# An antibody interface with an archaeal Hsp20 protein

The target was an archaeal protein of the Hsp20/alpha-crystallin family of small heat-shock proteins. Its binding site comprised the N-terminal segment and a patch of β-strands with their adjoining loops. The binder was an antibody Fv, numbered sequentially along VH and VL. All structures and binding effects were predicted by assessing computer-generated interfaces, and none was measured.

Target: MARMKDYYVIPEHHIFLSDDRTELVFEQHLPDVRREQMSVEVLEQSICLEFQPEDGVPLSRCYGLPYDVVPSESRGSFSDGRLEVRAKLKEPLGLGKRLDLIQ

Starting design: VH: EVQLQESGPSLVKPSQTLSLTCSVTGDSSRFYIQNWIRKFPGNKLEYMGYITYLGLTSYNPSLKSRISITRDTSKNQYYLQLNSVTTEDTATYYCARYEGIEDKEYWGQGTTLTVSS VL: DVLMTQTPLSLPVSLGDQASISCRSSQSLVDSDGDTYLEWYLQKPGQSPKLLIYKASNRASGVPDRFSGSGSGTDFTLKISRVEAEDLGVYYCFQLLNSSYTFGAGTKLELK

Structure prediction before any mutation:
């Protein structure tokens, strides 16, 4: 039967906060991949990707998130080989403190 | 332990659509692939296709114009649909599940479906 | 797509015999990750198929060490060092590298 494997070469990706610090943004560059070949699931503490090659077995990888998110309020897009996932933070981040650097 | 059970009609007329259900019970894992395989009279096996835990499907090219594999995750059920059947579709149909974290295979008992007038 | 040729189609044995089953693929089953995508299954009478060997040579959990798989590329062999009554049934090779995943025609292991 069909089996699933992890990526043997980890695709390049980035995770960062939106400017207003309300969302985690996950970006991944997947050249030569069509939208029909992939699926994405957002979980409270992870994002899971699946890629179905034309030949072989499906590839899957999950990425841990630095903050908890709300999956039902998350959204994604895929255009020009670039996956973008925006996931709303479960707990709003507080105000930061600017440090006075000392010697 | 995971258990799989195929269900559906045992007899279908030519030109109709074959529809089977695979019910998954027990302590199942989130990371899976559900498969459909059939065995013809004479013991030849044919791989039909799969659906993954994220909903991606792959079909045997010889069946691609007639086959559909779908799921209802709330019921933990997986469905096989095969259109425009002929007597050559008479077989025992198996659903099978691979769970990636546990690295385990589970098979249903199989259900025999006859296509006859 | 990939043709899987199994020989023999029938293999009569006595208990305690060594048995050897051949499988050839029309294309290499080695992927760019270096793994070989060839499996062996056994279907006993009245049962569902059961995995014996994955990646050409690795025994699945609970499979006795009298079963061994070998080969790479296009030529593969399953060996049973001493056949037991519970080993009787139909053996299939299976390729899962190419898009049309394919079983061999099967080899029936049966008593003389």
């Amino acid at each position: 039967m069909a089996r699933m494997k992890d990526y043997y070469v980890i695709p390049e990706h980035h995770i960062f906060l939106s400017d207003d610090r309300t969302e985690l943004v996950f970006e991944q560059h997947l050249p030569d991949v069509r939208r029909e070949q992939m699926s994405v699931e957002v979980l409270e503490q992870s994002i899971c990707l699946e890629f179905q090659p034309e030949d072989g077995v499906p590839l899957s990888r999950c990425y841990g998130l630095p903050y908890d998110v709300v999956p039902s309020e998350s959204r994604g897009s895929f255009s020009d080989g670039r996956l973008e996932v925006r996931a709303k933070l479960k707990e709003p981040l507080g105000l930061g403190k600017r440090l006075d650097l000392i010697q | 332990e995971v258990q799989l059970q195929e269900s559906g009609p045992s007899l279908v007329k030519p030109s109709q659509t074959l529809s089977l259900t695979c019910s998954v019970t027990g302590d199942s894992s989130r990371f899976y692939i559900q498969n459909w395989i059939r065995k013809f009279p004479g013991n030849k096996l044919e791989y039909m296709g799969y659906i993954t835990y994220l909903g991606l499907t792959s079909y045997n090219p010889s069946l691609k114009s007639r086959i559909s594999i779908t799921r209802d995750t709330s019921k933990n059920q997986y469905y096989l649909q095969l259109n425009s059947v002929t007597t050559e579709d008479t077989a025992t149909y198996y659903c099978a599940r691979y769970e990636g974290i546990e690295d385990k295979e589970y098979w249903g008992q199989g259900t025999t479906l006859t296509v006859s007038s | 797509d990939v043709l899987m040729t199994q020989t023999p189609l029938s293999l009569p044995v006595s208990l305690g015999d060594q048995a050897s089953i051949s499988c050839r693929s029309s294309q290499s089953l080695v992927d760019s990750d270096g793994d070989t995508y060839l499996e062996w299954y056994l279907q006993k009478p009245g049962q569902s198929p059961k995995l014996l060997i994955y990646k050409a040579s690795n025994r699945a959990s609970g499979v006795p060490d009298r079963f061994s798989g070998s080969g790479s590329g296009t030529d593969f062999t399953l060996k049973i060092s001493r056949v037991e009554a519970e080993d009787l049934g139909v053996y299939y090779c299976f390729q899962l590298l190419n898009s049309s995943y394919t079983f061999g025609a099967g080899t029936k292991l049966e008593l003389k």

Each variant was made from, and compared with, the best design so far, termed the parent sequence.

## CDR-H2 and the target's strands

VH p.Leu56Phe replaced a leucine that lay against target Gln37, Met38, Ser39, Glu50 and Gln52. This variant likely ranked below the parent sequence as a binder. It gave no reliable pose, although a rigid ring might plausibly fit this surface poorly.

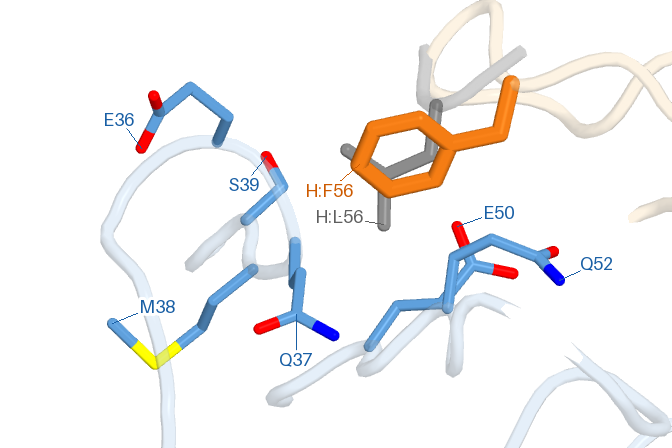
VH p.Leu56Phe near target Gln37, Met38, Ser39 and Glu50, with the old side chain gray, the new one orange and target residues blue. Here and below, any dashes link polar atoms that lie close in one sampled model; the text counts only contacts that most of the models share.

VH p.Leu56Gln put an amide at the same site. Its predicted effect was affinity-reducing, again without a dependable pose. With both an aromatic and a polar replacement disfavored, leucine's compact, aliphatic shape appeared to suit the position.

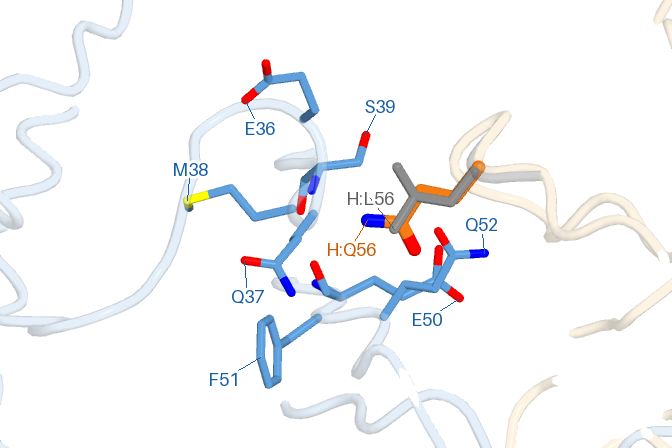
VH p.Leu56Gln laid onto the parent's pose, near target Gln37, Met38, Glu50 and Gln52.

## The VL loops and neighboring CDR-H2

VL p.Tyr37Trp + p.Ser99Arg altered a tyrosine that hydrogen-bonded to target Lys5 and touched Val57, and a serine bonded to target Asp55. The complex was predicted to bind far more tightly, and this became the parent sequence. VL Trp37 packed against target Arg3, Lys5 and Val57, while VL Arg99 kept the backbone bond to Asp55 and added a salt bridge to Glu54. The broader ring and the complementary charge could each have contributed.

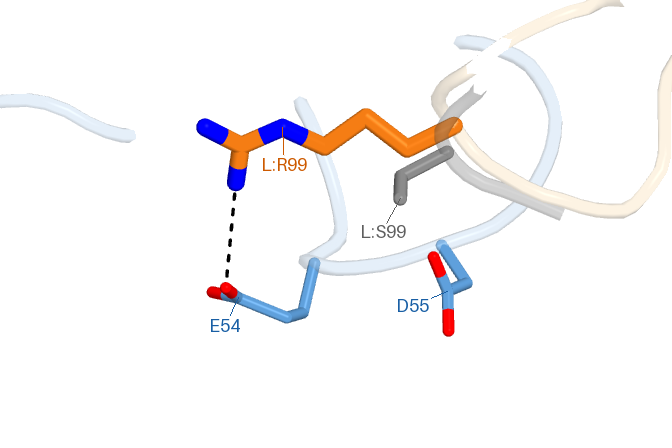
VL p.Ser99Arg beside target Glu54 and Asp55.

VH p.Ser58Gly with VL p.Trp37Tyr + p.Asn98Asp reverted that tryptophan and changed residues that grazed target Gln52 and Asp55, respectively. When evaluated, the combination hurt predicted binding severely. No trustworthy pose emerged, but lost ring surface and a new negative charge near target Asp55 were possible causes.

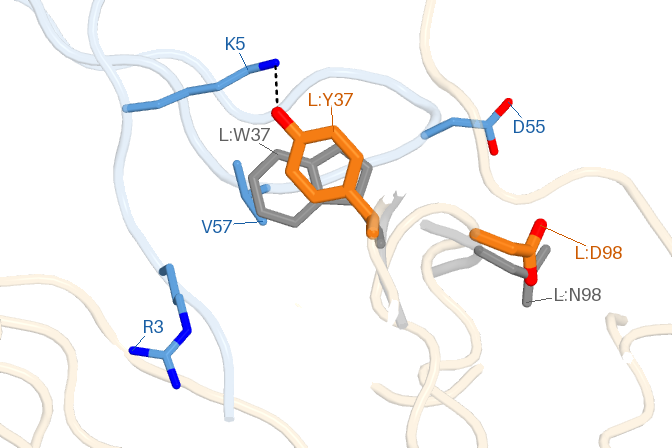
VL p.Trp37Tyr + p.Asn98Asp with target Arg3, Lys5, Asp55 and Val57.

VH p.Thr52Ile + p.Tyr53His with VL p.Trp37Phe + p.Arg99Lys changed two VH residues touching target Met4 and Glu50, along with both newly acquired VL residues. These mutations were expected to weaken binding greatly. Without a credible pose, the loss could not be assigned to any one of them.

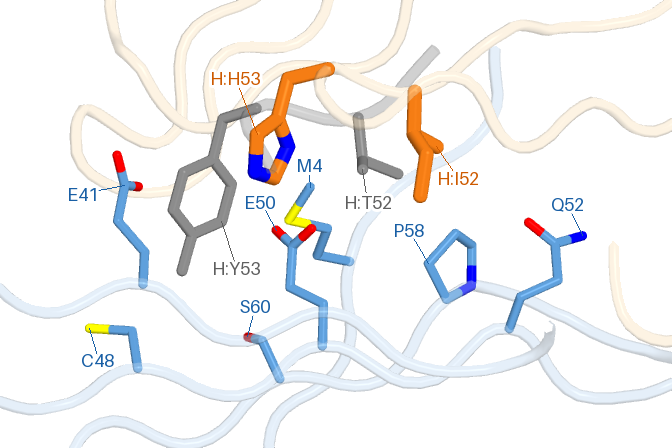
VH p.Thr52Ile + p.Tyr53His near target Met4, Glu41, Glu50 and Pro58.

## Around the target's N-terminus and Pro58

VH p.Gly55Lys with VL p.Leu96Ala altered a glycine at the fringe of target Glu50 and a leucine resting on target Arg3 and Val57. The complex was likely looser than the parent's. VH Lys55 only brushed target Ser39, VL Ala96 scarcely reached Met1 and Val57, and CDR-H1 lost packing on Leu43 and Cys62. Neither mutation was tested alone.

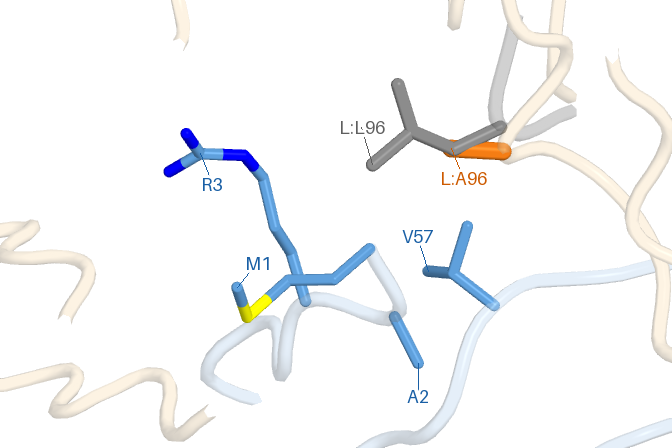
VL p.Leu96Ala among target Met1, Ala2, Arg3 and Val57.

VH p.Tyr50Phe with VL p.Asn98Ala changed a tyrosine that bonded to target Gln52 and covered Ala2 and Pro58, and an asparagine just reaching target Asp55. The variant likely ranked below the parent sequence. VH Phe50 kept its packing but lacked the bonding hydroxyl, and VL Ala98 made no lasting contact. Although VH Ser58 now bonded to target Gln52, this apparently did not offset the lost polar groups and reduced packing on Pro58.

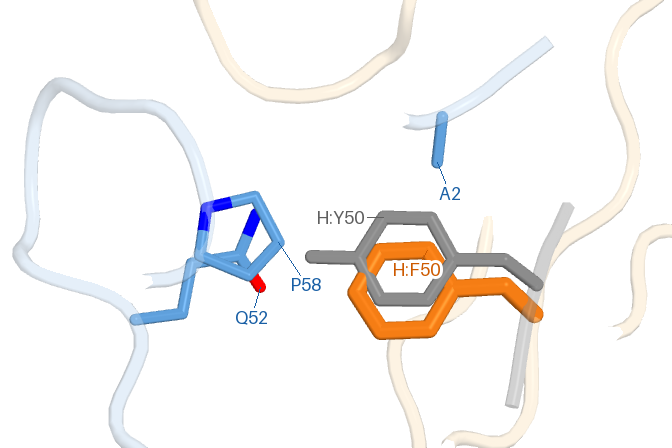
VH p.Tyr50Phe with target Ala2, Gln52 and Pro58.

VH p.Gly100Ser + p.Ile101Glu + p.Asp103Asn with VL p.Leu96Ala changed two residues lacking stable contacts, an aspartate salt-bridged to target Arg3, and the leucine on Arg3 and Val57. The set was predicted to be affinity-enhancing and was carried forward. VH Ser100 packed on target Met4, and VH Tyr53 gained a hydrogen bond to Glu41. VH Glu101 made no persistent contact, while VH Asn103 and VL Ala96 only skimmed the target. The new contacts may have outweighed the lost salt bridge, and VL Ala96 was evidently tolerable in this company.

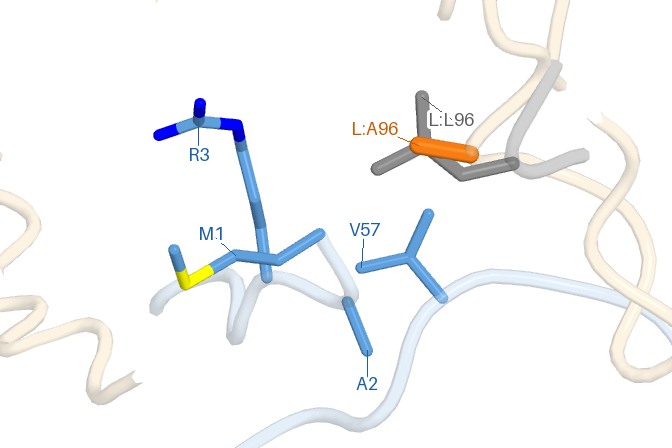
VL p.Leu96Ala beside target Met1, Ala2, Arg3 and Val57.

## The tip of CDR-H2

VH p.Tyr32Pro + p.Leu54Phe + p.Asn103Leu with VL p.Leu97Thr changed three marginal contacts and VH Leu54, which packed on target Ser39, Val40, Glu41, Leu49 and Glu50 and bonded through its backbone to Ser39 and Glu50. The complex was predicted to bind far less tightly. VH Phe54 reached target Cys48 but lost the Glu50 bond, and VH Tyr53 left Glu41. The other new residues made little or no contact.

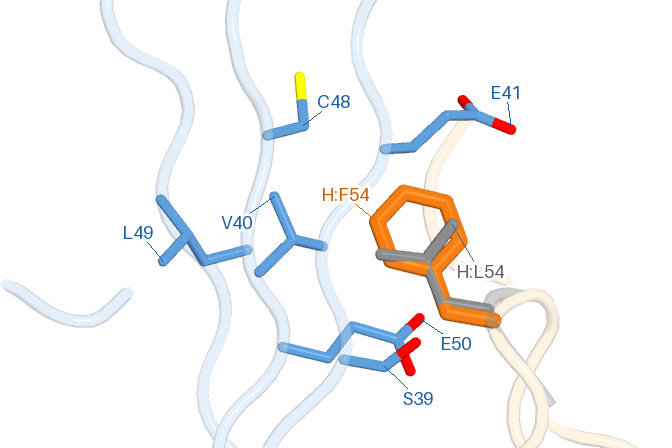
VH p.Leu54Phe against target Ser39, Glu41, Cys48 and Glu50.

VH p.Leu54Phe + p.Tyr106Asn paired the same mutation with one at a tyrosine that grazed target Met1. In the computed evaluation, this also hurt binding severely. VH Asn106 remained marginal, while VH Phe54 lost both backbone bonds. Although never isolated, the phenylalanine was common to both variants, suggesting that its bulk disturbed the loop's fit against the strands.

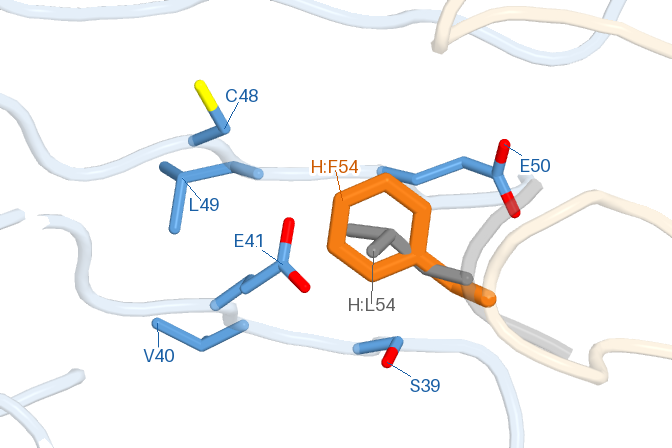
VH p.Leu54Phe with target Ser39, Val40, Glu41 and Glu50.

## The surroundings of target Met4

VH p.Ile33Asp with VL p.Asn98Leu replaced an isoleucine nestled among target Ala2, Arg3, Met4 and Pro58, and an asparagine now hydrogen-bonded to target Asp55. The pair was expected to weaken binding greatly and yielded no reliable pose. Burying a charge among largely nonpolar contacts and removing a hydrogen-bond donor could both have been costly.

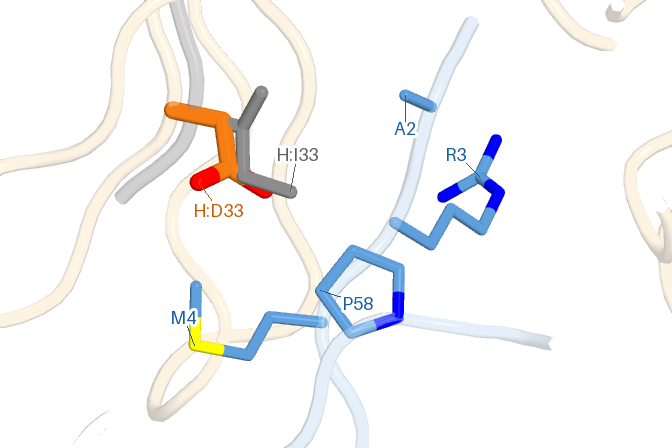
VH p.Ile33Asp laid onto the parent's pose, among target Ala2, Arg3, Met4 and Pro58.

VH p.Ser100Leu enlarged the serine resting on target Met4. The resulting complex was likely looser than the parent's. The leucine touched both Met4 and Lys5, but VH Tyr53 lost target Glu41 and VH Phe31 lost Cys48. The extra bulk may have shifted the neighboring loops.

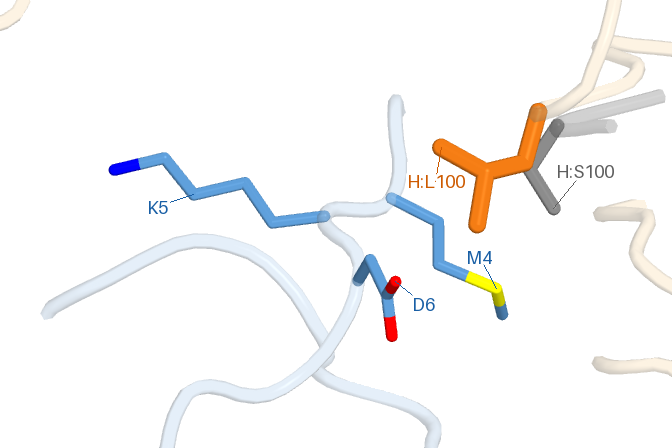
VH p.Ser100Leu near target Met4, Lys5 and Asp6.

## The target's acidic residues

VH p.Tyr53Val + p.Ser58Val replaced the tyrosine bonded to target Glu41 and a serine bordering target Gln52. This variant likely ranked far below the parent sequence. VH Val53 made a backbone bond to target Glu50 and VH Val58 packed on Gln52, but VH Phe31 lost Cys48 and Cys62, and VH Thr57 lost its bond to Gln52. Two β-branched residues may have reshaped CDR-H2 unfavorably.

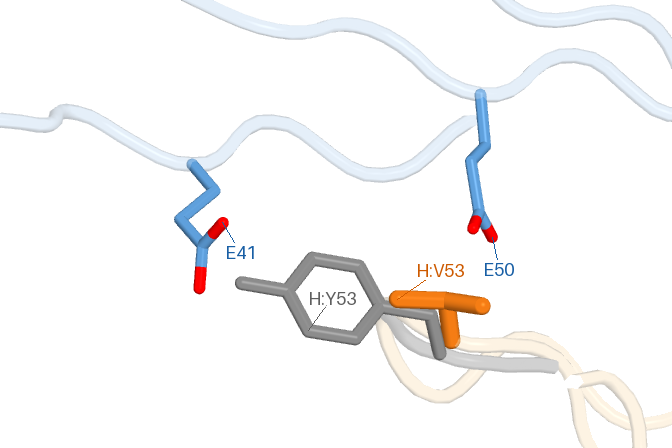
VH p.Tyr53Val near target Glu41 and Glu50.

VL p.Asn98His exchanged the asparagine bonded to target Asp55. Predicted to be affinity-enhancing, it entered the parent sequence. The histidine kept the hydrogen bond and also packed on Asp55, suggesting that a polar ring served better here than an amide.

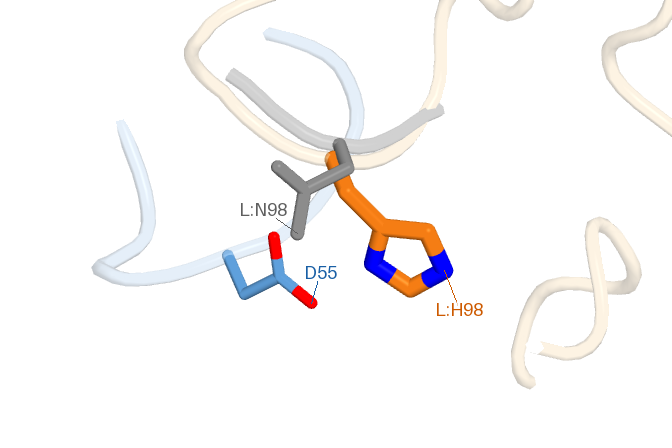
VL p.Asn98His beside target Asp55.

VH p.Thr52Met + p.Gly55Lys with VL p.Tyr101Pro changed a threonine that touched target Met4 and bonded to Glu50, the glycine near Glu50, and a tyrosine on target Ala2. The complex was predicted to bind more tightly, and all three mutations were retained. VH Met52 spanned target Met4, Glu50 and Pro58, VH Lys55 stayed peripheral, and VL Pro101 made no stable contact. VH Arg30 gained packing on target Cys48 and Cys62. Broader packing may have compensated for the hydrogen bonds lost to Glu50 and Glu41.

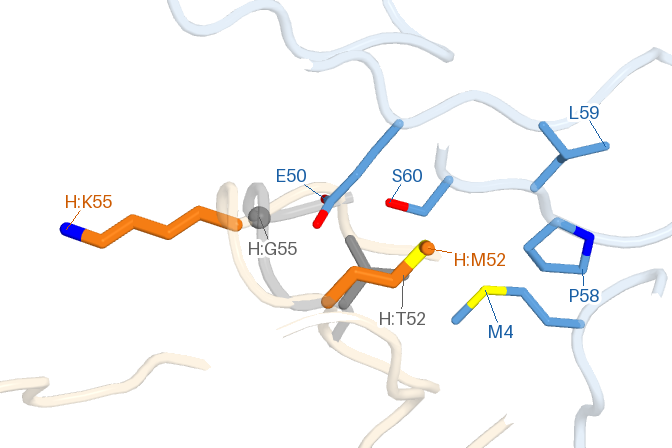
VH p.Thr52Met + p.Gly55Lys near target Met4, Glu50 and Pro58.

VH p.Arg30Met + p.Arg97Val with VL p.Lys55Arg altered residues that, respectively, salt-bridged to target Glu41, grazed Met1 and salt-bridged to Asp6. On evaluation, they hurt predicted binding severely. VH Met30 only brushed target Cys62, VH Val97 remained marginal, and VL Arg55 made no lasting contact. The loss of both salt bridges offered a plausible explanation.

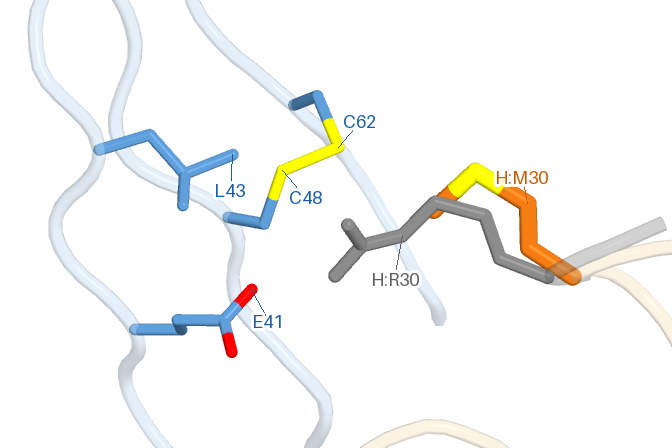
VH p.Arg30Met with target Glu41, Leu43, Cys48 and Cys62.

## What the target wants from a binder

The best design carried VH p.Thr52Met + p.Gly55Lys + p.Gly100Ser + p.Ile101Glu + p.Asp103Asn and VL p.Tyr37Trp + p.Leu96Ala + p.Asn98His + p.Ser99Arg + p.Tyr101Pro. It was predicted to bind far better than the starting design, with a confidently modelled interface.

Final design: VH: EVQLQESGPSLVKPSQTLSLTCSVTGDSSRFYIQNWIRKFPGNKLEYMGYIMYLKLTSYNPSLKSRISITRDTSKNQYYLQLNSVTTEDTATYYCARYESEENKEYWGQGTTLTVSS VL: DVLMTQTPLSLPVSLGDQASISCRSSQSLVDSDGDTWLEWYLQKPGQSPKLLIYKASNRASGVPDRFSGSGSGTDFTLKISRVEAEDLGVYYCFQALHRSPTFGAGTKLELK

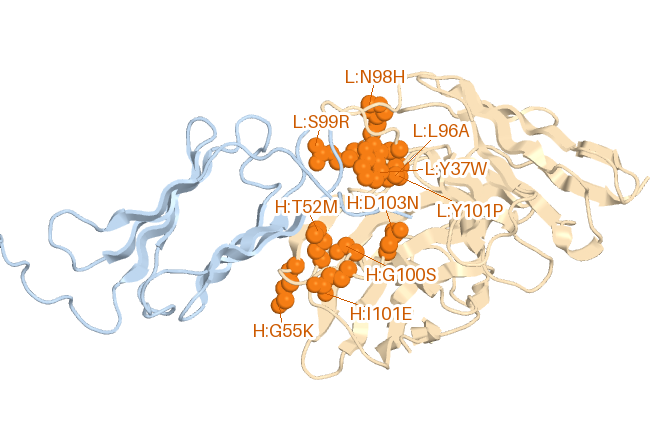
The final complex, with the target pale blue, the binder pale orange and side chains differing from the start as orange spheres.

The predictions favored enclosing the target's N-terminus with nonpolar and aromatic side chains: VH Tyr98, VH Trp107 and VL Phe94 around Met1, VH Ile33 and Met52 on Met4 and Pro58, and VL Trp37 on Lys5 and Val57. On the strands they favored leucines at VH 54 and 56, with VH Tyr50 bonding to target Gln52.

They also favored complementary charges. VH Glu105 and VL Glu39 met target Arg3, CDR-L1 aspartates met Lys5, and VH Arg30, VL Lys55 and VL Arg99 met Glu41, Asp6 and Glu54, respectively. Histidine was preferred at VL 98, although its contact with target Asp55 did not persist in the final model.

Single mutations argued against phenylalanine or glutamine at VH 56 and leucine at VH 100. Less directly, combined mutations argued against phenylalanine at VH 54, a charge at VH 33, a smaller ring at VL 37, and giving up the salt bridges to target Glu41 and Asp6.